The target is an acyl-CoA thioesterase from Rhodobacterales.

Target sequence: MDLRYHIPLDRATLRAHGVPDDWPMGVADRVRFHELDTLGHVNNAAYLTWFENFRVHYTTAYGLTRGRPQLDGLVLRALNVDYRASLRLGEDYIVTGRTTQMRNTSFTMEYGVFSGDLKVLSTAVLVLVEADGTTKRPIPEEVRRAFAERDGAQAA

Starting minibinder: DDDADFERNDTLTVTVDGRTFTVRVNVSASPDDGRYSLNLTFDDDDDDFPGLVVSPSWRLDDGRLRVRLRIRALARPS

Here is the predicted structure of the unmutated complex.
């Protein structure tokens, strides 16, 4: 399976690159020089940017943003990141993600970073807000169905 | 122990648009395993606050935890 960057990958391609079957979506990229710290390892903050980039693909594919990600506000309520191993310059990686739990205006995502094997695992609680950045809004029913059907998300 | 596990906690106060929020940051490490974890949670005195757009980073420098928290704009003009 050829690895295409910056697009949602199908399950066959994900499996061919070491991503377990329970991850429904992934997007590939390659480590860049400016993402390194002074020790030559990927800066721990770079992964968060990768998760944000993934969310653009994810929210578009699941119908949350309707193709306008900068207009649909998501804010971070909580974050956990488990850094298991580092990446270095020029490595291909796949960011994966899925929603594991949903409430009325918030949902919990899990992210993976794979480069052969799992390098980073993360959990984030995201809140859907109006354009004002502070008023919570409900997850649309179409999106709730996608979370449940594609990702197996549980309603809380 | 040269490679003993450790945990470090920090609490940051963030003010955005006149509102004050507490951010709890925890870094846990198992250096022998090469594993680190970051946990970040927002607390506020007002349950209406949904969260922040943040870019946290951390560095362990000579045994000391250094945490940087870059806050991006929360809201479109209202």
């Amino acid at each position: 399976m050829d690895l295409r960057y910056h697009i949602p990958l199908d399950r066959a391609t994900l499996r061919a690159h070491g991503v377990p079957d329970d991850w429904p979506m992934g997007v590939a990229d390659r480590v860049r020089f400016h993402e390194l710290d002074t020790l030559g390892h990927v800066n721990n903050a770079a992964y968060l940017t990768w998760f944000e980039n993934f969310r653009v693909h994810y929210t578009t594919a699941y119908g949350l943003t309707r193709g306008r990600p900068q207009l649909d506000g998501l804010v971070l309520r909580a974050l956990n990141v488990d850094y298991r191993a580092s990446l270095r310059l020029g490595e291909d990686y796949i960011v994966t993600g899925r929603t594991t739990q949903m409430r009325n205006t918030s949902f919990t995502m899990e992210y993976g970073v794979f480069s052969g094997d799992l390098k980073v695992l993360s959990t984030a609680v995201l809140v859907l807000v109006e354009a004002d950045g502070t008023t919570k809004r409900p997850i649309p029913e179409e999106v709730r169905r996608a979370f449940a059907e594609r990702d197996g998300a549980q309603a809380a | 122990d040269d490679d003993a596990d450790f945990e470090r906690n920090d609490t940051l106060t963030v003010t955005v648009d006149g509102r004050t929020f507490t951010v709890r940051v925890n870094v846990s490490a198992s250096p022998d395993d090469g594993r680190y974890s970051l946990n970040l949670t927002f607390d506020d005195d007002d349950d209406d606050f949904p969260g922040l757009v943040v870019s946290p980073s951390w560095r362990l420098d000579d045994g000391r935890l250094r945490v940087r928290l870059r806050i991006r704009a929360l809201a479109r003009p209202s």

Every structure and every verdict on binding here is computed, not measured.

Q: Trial 1 edits the starting binder, the first baseline, with R35K+F49N. R35 forms a salt bridge with target D82 and rests against like-charged R84, while F49's backbone hydrogen-bonds to target R77. Is this predicted to improve binding, or is it a liability?

A: It's a large predicted liability, and the model cannot place the variant reliably. Lysine keeps the charge but may not reproduce arginine's contacts, or the loop may need a nonpolar residue at 49.

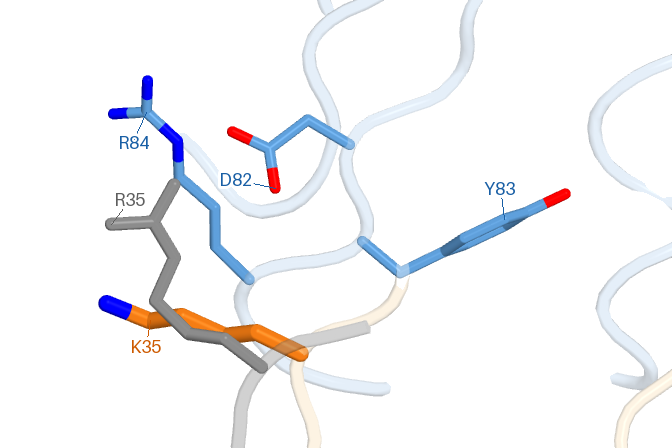
R35K beside target D82, Y83 and R84, with the old side chain gray, the new one orange and target residues blue. These views use one predicted model apiece and draw its polar contacts as dashes; a bond that most other predictions lack is treated as absent in the text.

Q: Trial 2 is L38F+D44Q+G51W+S78H. L38 makes backbone hydrogen bonds with target N80 and V81. D44 grazes target R77, G51 grazes V75 through R77, and S78 has no steady contact. Is the variant expected to hold onto the target as well as before?

A: No, it is expected to hold far less well, with no dependable pose. Larger side chains at 38 and 51 may crowd the interface, though no edit is isolated.

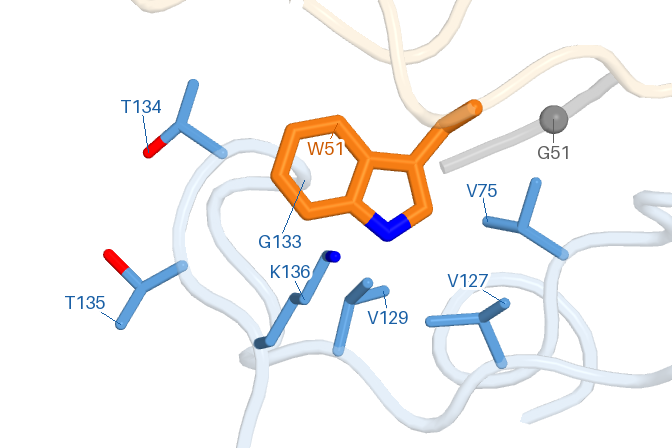
G51W near target V75, V127, V129 and G133 through K136.

Q: Trial 3 is R35E+L38I+T41I+L52Q. R35 pairs with target D82, L38 bonds to N80 and V81, and T41 brushes R77. L52 shares a backbone hydrogen bond with target L76. Do these edits tend to improve or spoil predicted binding?

A: They spoil it badly, and no convincing complex emerges. Glutamate at 35 would put a negative charge beside target D82, one plausible cause among four edits.

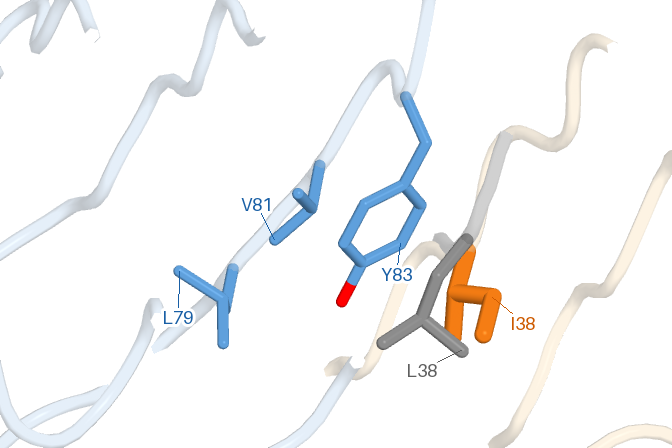
L38I with target L79, V81 and Y83.

Q: Trial 4 is Y36A+S37K+F42I+A75G. Y36 lies against target Y83 and F42 against L76 and R77, with backbone bonds to Y83 and R77 respectively. S37 skims target V81 through Y83, and A75 skims A131 through G133. Is this predicted to be the better binder?

A: Yes, predicted far better, and it becomes the baseline. A36 and I42 keep their backbone bonds and their packing with target Y83 and R77. K37 leans on target D82, while G75 has no steady contact. Binder L38 gains target L79, and F49 gains V75 but loses its R77 bond. Binder P50 loses target V75 and V127. Smaller side chains may let the paired strands settle together, but the credit belongs to the set.

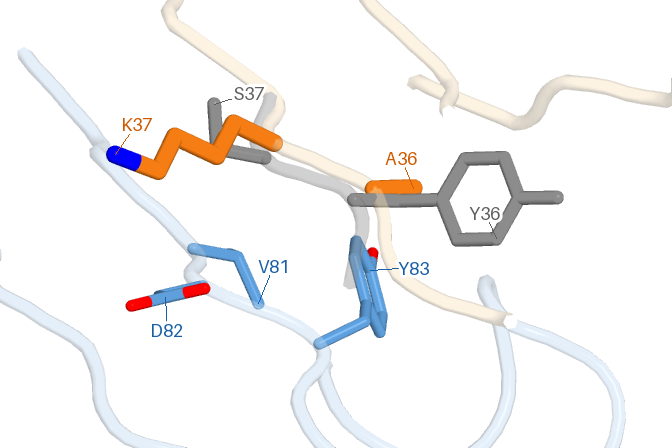
Y36A+S37K alongside target V81, D82 and Y83.

Q: Trial 5 is L40P+I42L. L40 and I42 lie against target L79 and R77 respectively, each pairing backbone to backbone. Does the model see an improvement or a liability?

A: A large predicted liability, with no trustworthy pose. Proline lacks the backbone NH used in strand pairing, making L40P the likelier culprit.

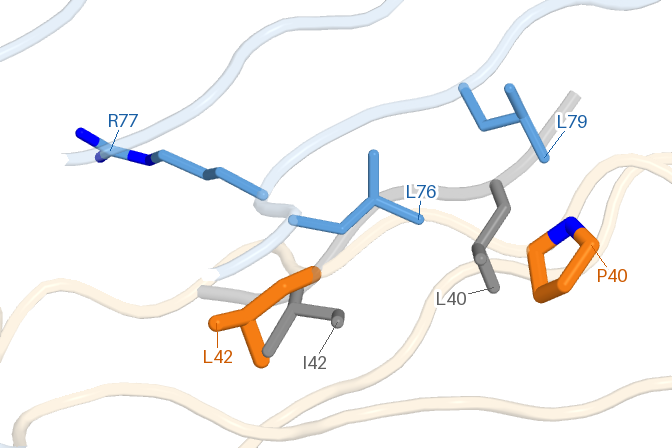
L40P+I42L overlaid on the baseline's pose, with target L76, R77 and L79.

Q: Trial 6 is A36L+K37R+I42W+W58L. A36 pairs with target Y83, K37 touches D82, and I42 pairs with R77. W58, on the neighboring binder strand, contacts target N44 and Y83 and bonds to N44 through its backbone. Does the modelled hold stay as strong?

A: No, it weakens greatly, and the placement becomes uncertain. Shrinking W58 may remove useful packing, or the added bulk at 36 and 42 may fit poorly.

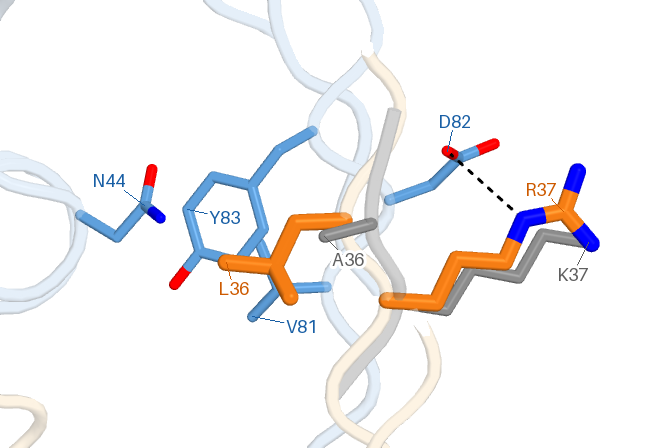
A36L+K37R near target N44, V81, D82 and Y83.

Q: Trial 7 is P50F+R59M. P50, in a loop, lightly touches target G133 and T134, and R59 grazes target T38. Would these edits tend to help or spoil predicted binding?

A: They seem to do neither, so the baseline stays. F50 settles against target T134, and M59 has no steady contact. There appears to be room for a ring at 50, without clear benefit.

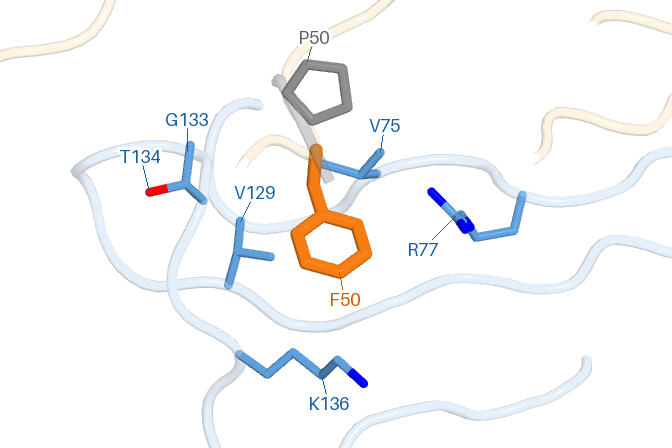
P50F among target V75, R77, V129, T134 and K136.

Q: Trial 8 is F49V+L74Y, both in binder loops. F49 rests on target V75, and L74 just reaches target V75 and G133. Is this variant predicted to bind better?

A: Yes, predicted better, and both edits join the baseline. V49 contacts target V75, V129, T134 and K136. Y74 covers target V75, V129 and G133 and hydrogen-bonds to G73's backbone. Binder D48 gains a backbone bond to target R77, and P50 regains V75. A compact residue and a ring probably cover this partly nonpolar patch more fully together.

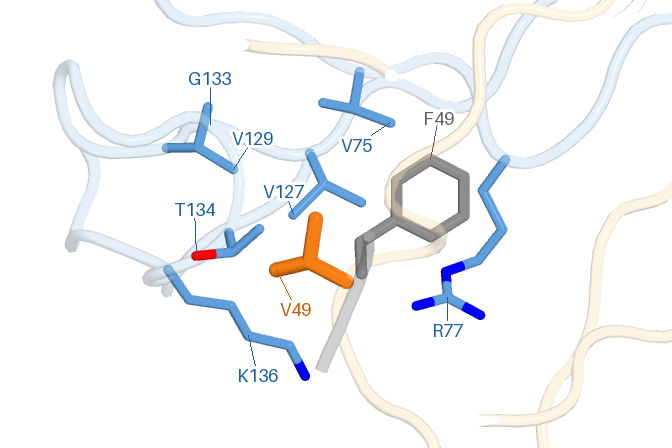
F49V with target V75, V127, V129, T134 and K136.

Q: Trial 9 is A36L+L38M+N39H+Y74M. A36 pairs with target Y83, L38 nestles against L79 and V81, and N39 skims L79 and N80. Y74 bonds to target G73 and covers V75, V129 and G133. Is this a predicted improvement or a liability?

A: It's a large predicted liability, leaving no reliable pose. Losing the ring at 74 or reshaping the pairing strand could explain it. A36L recurs from trial 6, again with other edits.

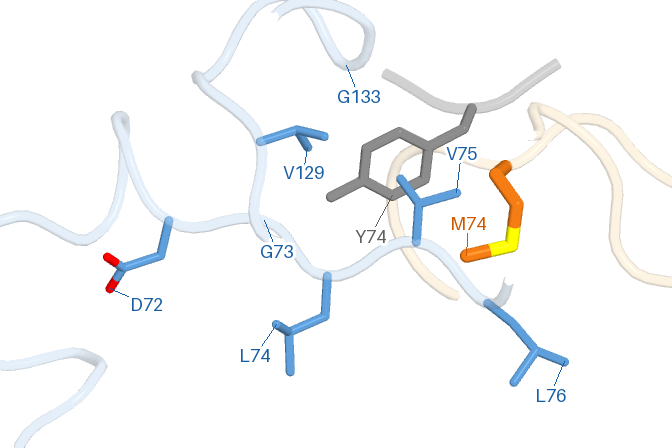
Y74M near target G73, V75, V129 and G133.

Q: Trial 10 is L38I alone. L38 fits against target L79 and V81 and shares a backbone bond with V81. Is the variant expected to hold on as well as before?

A: No, it is expected to hold far less well. I38 keeps the backbone bond but contacts target Y83 instead of packing with L79 and V81. Binder P56 gains target L79, while L40 loses its L79 packing, D47 its R77 salt bridge and Y74 its G73 bond. Isoleucine branches nearer the backbone, so shape seems to matter beyond hydrophobicity. This edit may also have contributed in trial 3.

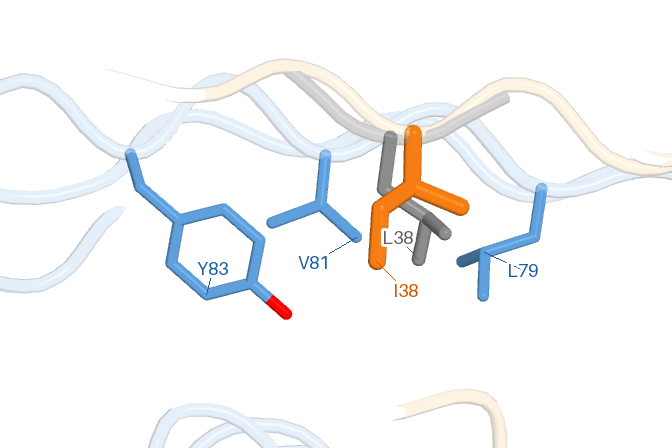
L38I beside target L79, V81 and Y83.

Q: Trial 11 is R35V+P50L. R35 lies along target R84, and P50 sits against target V75 and R77. Do the edits tend to improve or spoil computed binding?

A: They spoil it severely, with no credible docking. Phenylalanine was tolerated at 50 on an earlier baseline, which casts suspicion on losing R35's long, charged side chain, though P50L is not cleared.

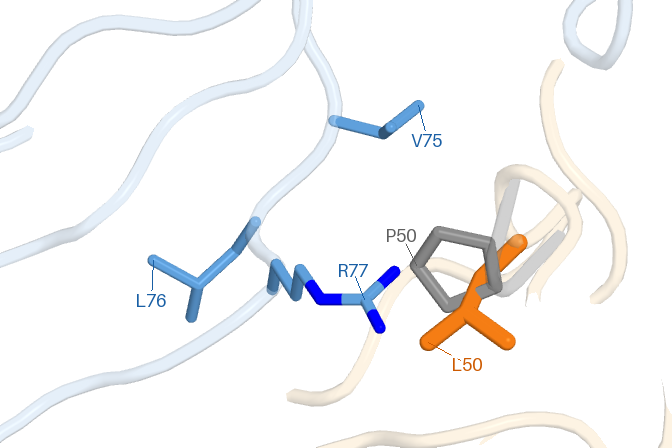
P50L with target V75, L76 and R77.

Q: Trial 12 is R35F+L38H+D47E+Y74L. R35 touches target R84, L38 contacts L79 and V81, and Y74 covers V75, V129 and G133. D47 has a salt bridge to target R77 and a backbone bond to K136. Is this the better predicted binder?

A: No, predicted far worse, and its position is unresolved. Polar histidine probably suits L38's nonpolar neighbors poorly, but all four edits alter contacting residues.

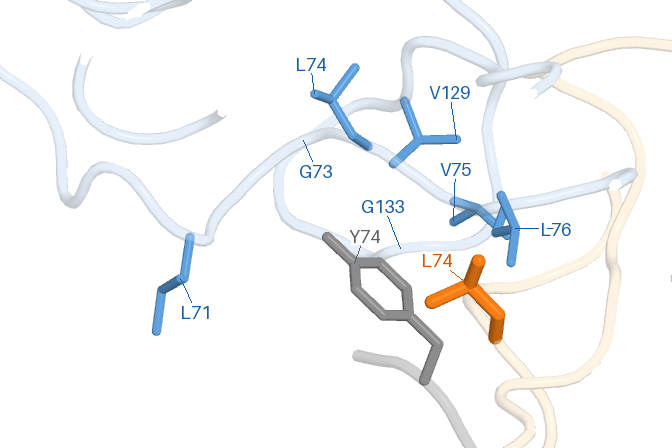
Y74L overlaid on the baseline's pose, near target G73, V75, V129 and G133.

Q: Trial 13 is R35Q+I42V+D48S+V49N. R35 rests on target R84, and I42 and D48 make backbone bonds to target R77. V49 contacts target V75, V129, T134 and K136. Should predicted binding improve, or is this a liability?

A: It's a large predicted liability, without a settled pose. As in trial 1, R35 is replaced and asparagine placed at 49, so their effects remain entangled. Asparagine may be too polar beside the target's valines.

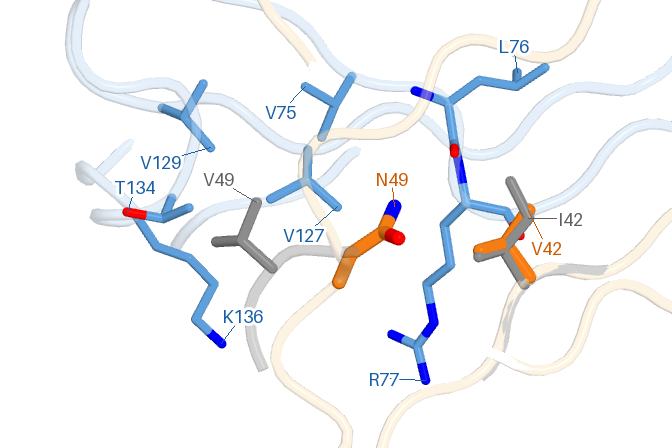
V49N+I42V near target V75, R77, V129, T134 and K136.

Q: Trial 14 is N9R+N39S+W58F+R59V. N9 and R59 have no steady contact, N39 brushes target L79 and N80, and W58 meets target N44 and Y83. Is the predicted hold as good as before?

A: No, it is predicted to be weaker. Yet S39 hydrogen-bonds to target N80, F58 keeps tryptophan's contacts, and binder V49 gains target V127. R9 and V59 stay out of steady contact. The contacts don't explain the decline, though the smaller ring may fill its space less well.

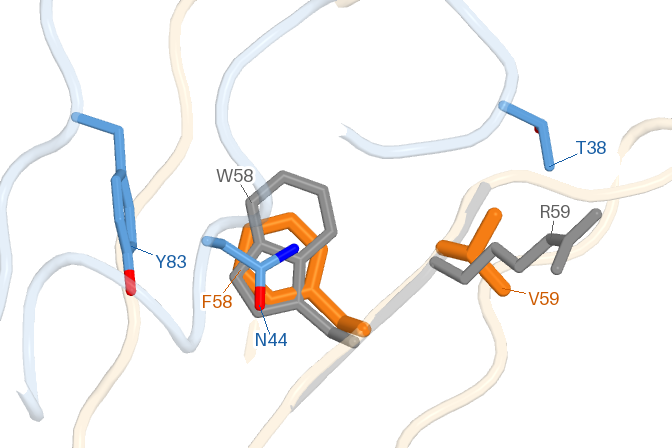
W58F+R59V with target T38, N44 and Y83.

Q: Trial 15 is K37R+Y74F. K37 leans on target D82, while Y74 bonds to target G73 and covers V75, V129 and G133. Does this pair tend to improve or spoil predicted binding?

A: It seems to do neither, and the baseline stands. R37 forms a salt bridge with target D82. F74 contacts target G73, V75 and G133, without the hydrogen bond. The hydroxyl may be dispensable, or the salt bridge may offset its loss.

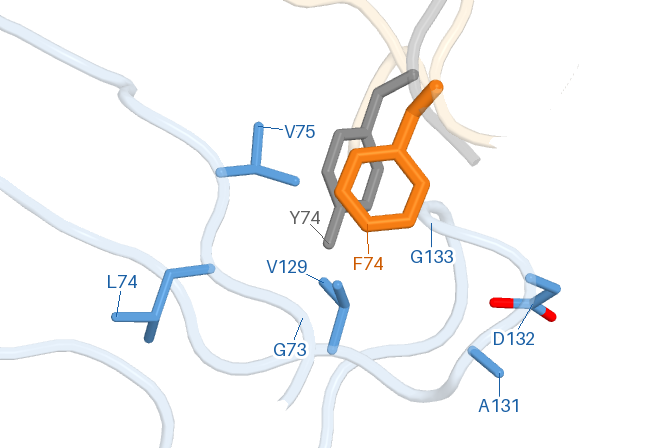
Y74F near target G73, V75, V129 and G133.

Q: Trial 16 is D17R. D17 sits in a loop with no steady target contact. Is this variant predicted to be the better binder?

A: Yes, predicted better, and it becomes the baseline. R17 has no steady contact either. Binder P50 gains target V127, while D47 loses its bond to K136 and V49 its contact with V75. These shifts don't explain the gain; an indirect effect of reducing the binder's negative charge is possible.

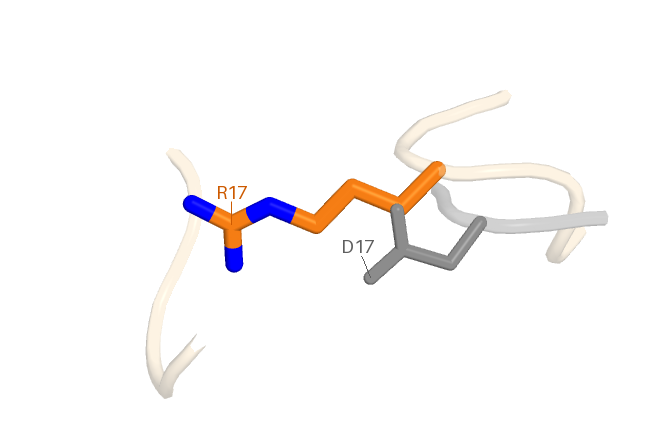
D17R, with no target residue close enough to draw.

The best design carries D17R+Y36A+S37K+F42I+F49V+L74Y+A75G. It is predicted to bind far better than the start, with a confidently modelled interface.

Final sequence: DDDADFERNDTLTVTVRGRTFTVRVNVSASPDDGRAKLNLTIDDDDDDVPGLVVSPSWRLDDGRLRVRLRIRAYGRPS

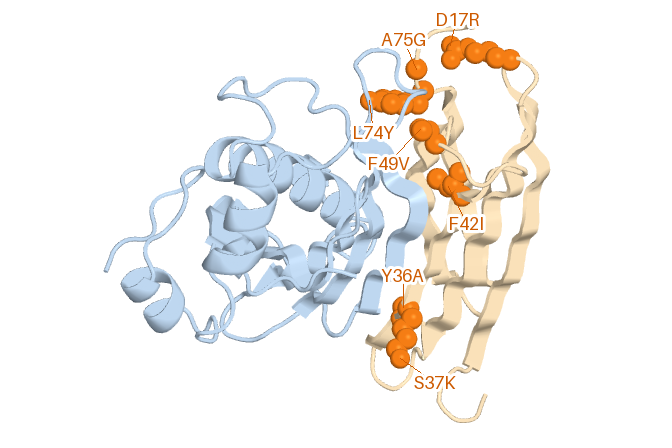
The final complex, target pale blue and binder pale orange, with side chains that differ from the start as orange spheres.

The predictions favor a binder strand that pairs with the target's strand, with backbone bonds from binder 36, 38, 40 and 42 to target Y83, V81, L79 and R77. The clearest side-chain preference is leucine at 38, against target L79 and V81. Alanine at 36, leucine at 40 and isoleucine at 42 accompany it in the best design. Near target D82, the predictions favor arginine at 35 and accept lysine or arginine at 37, while binder D47 complements target R77.

Beyond that strand, they favor compact, nonpolar valine at 49 and an aromatic ring at 74 over the patch around target V75, V129 and G133 through K136. Tryptophan at 58 supports the contact with target N44 and Y83, and arginine at 17 helps without steady contact.

The predictions argue most directly against isoleucine at 38. Proline in the pairing strand, asparagine at 49, leucine at 36 and replacements for R35 or W58 also look risky, though each was tried only alongside other edits.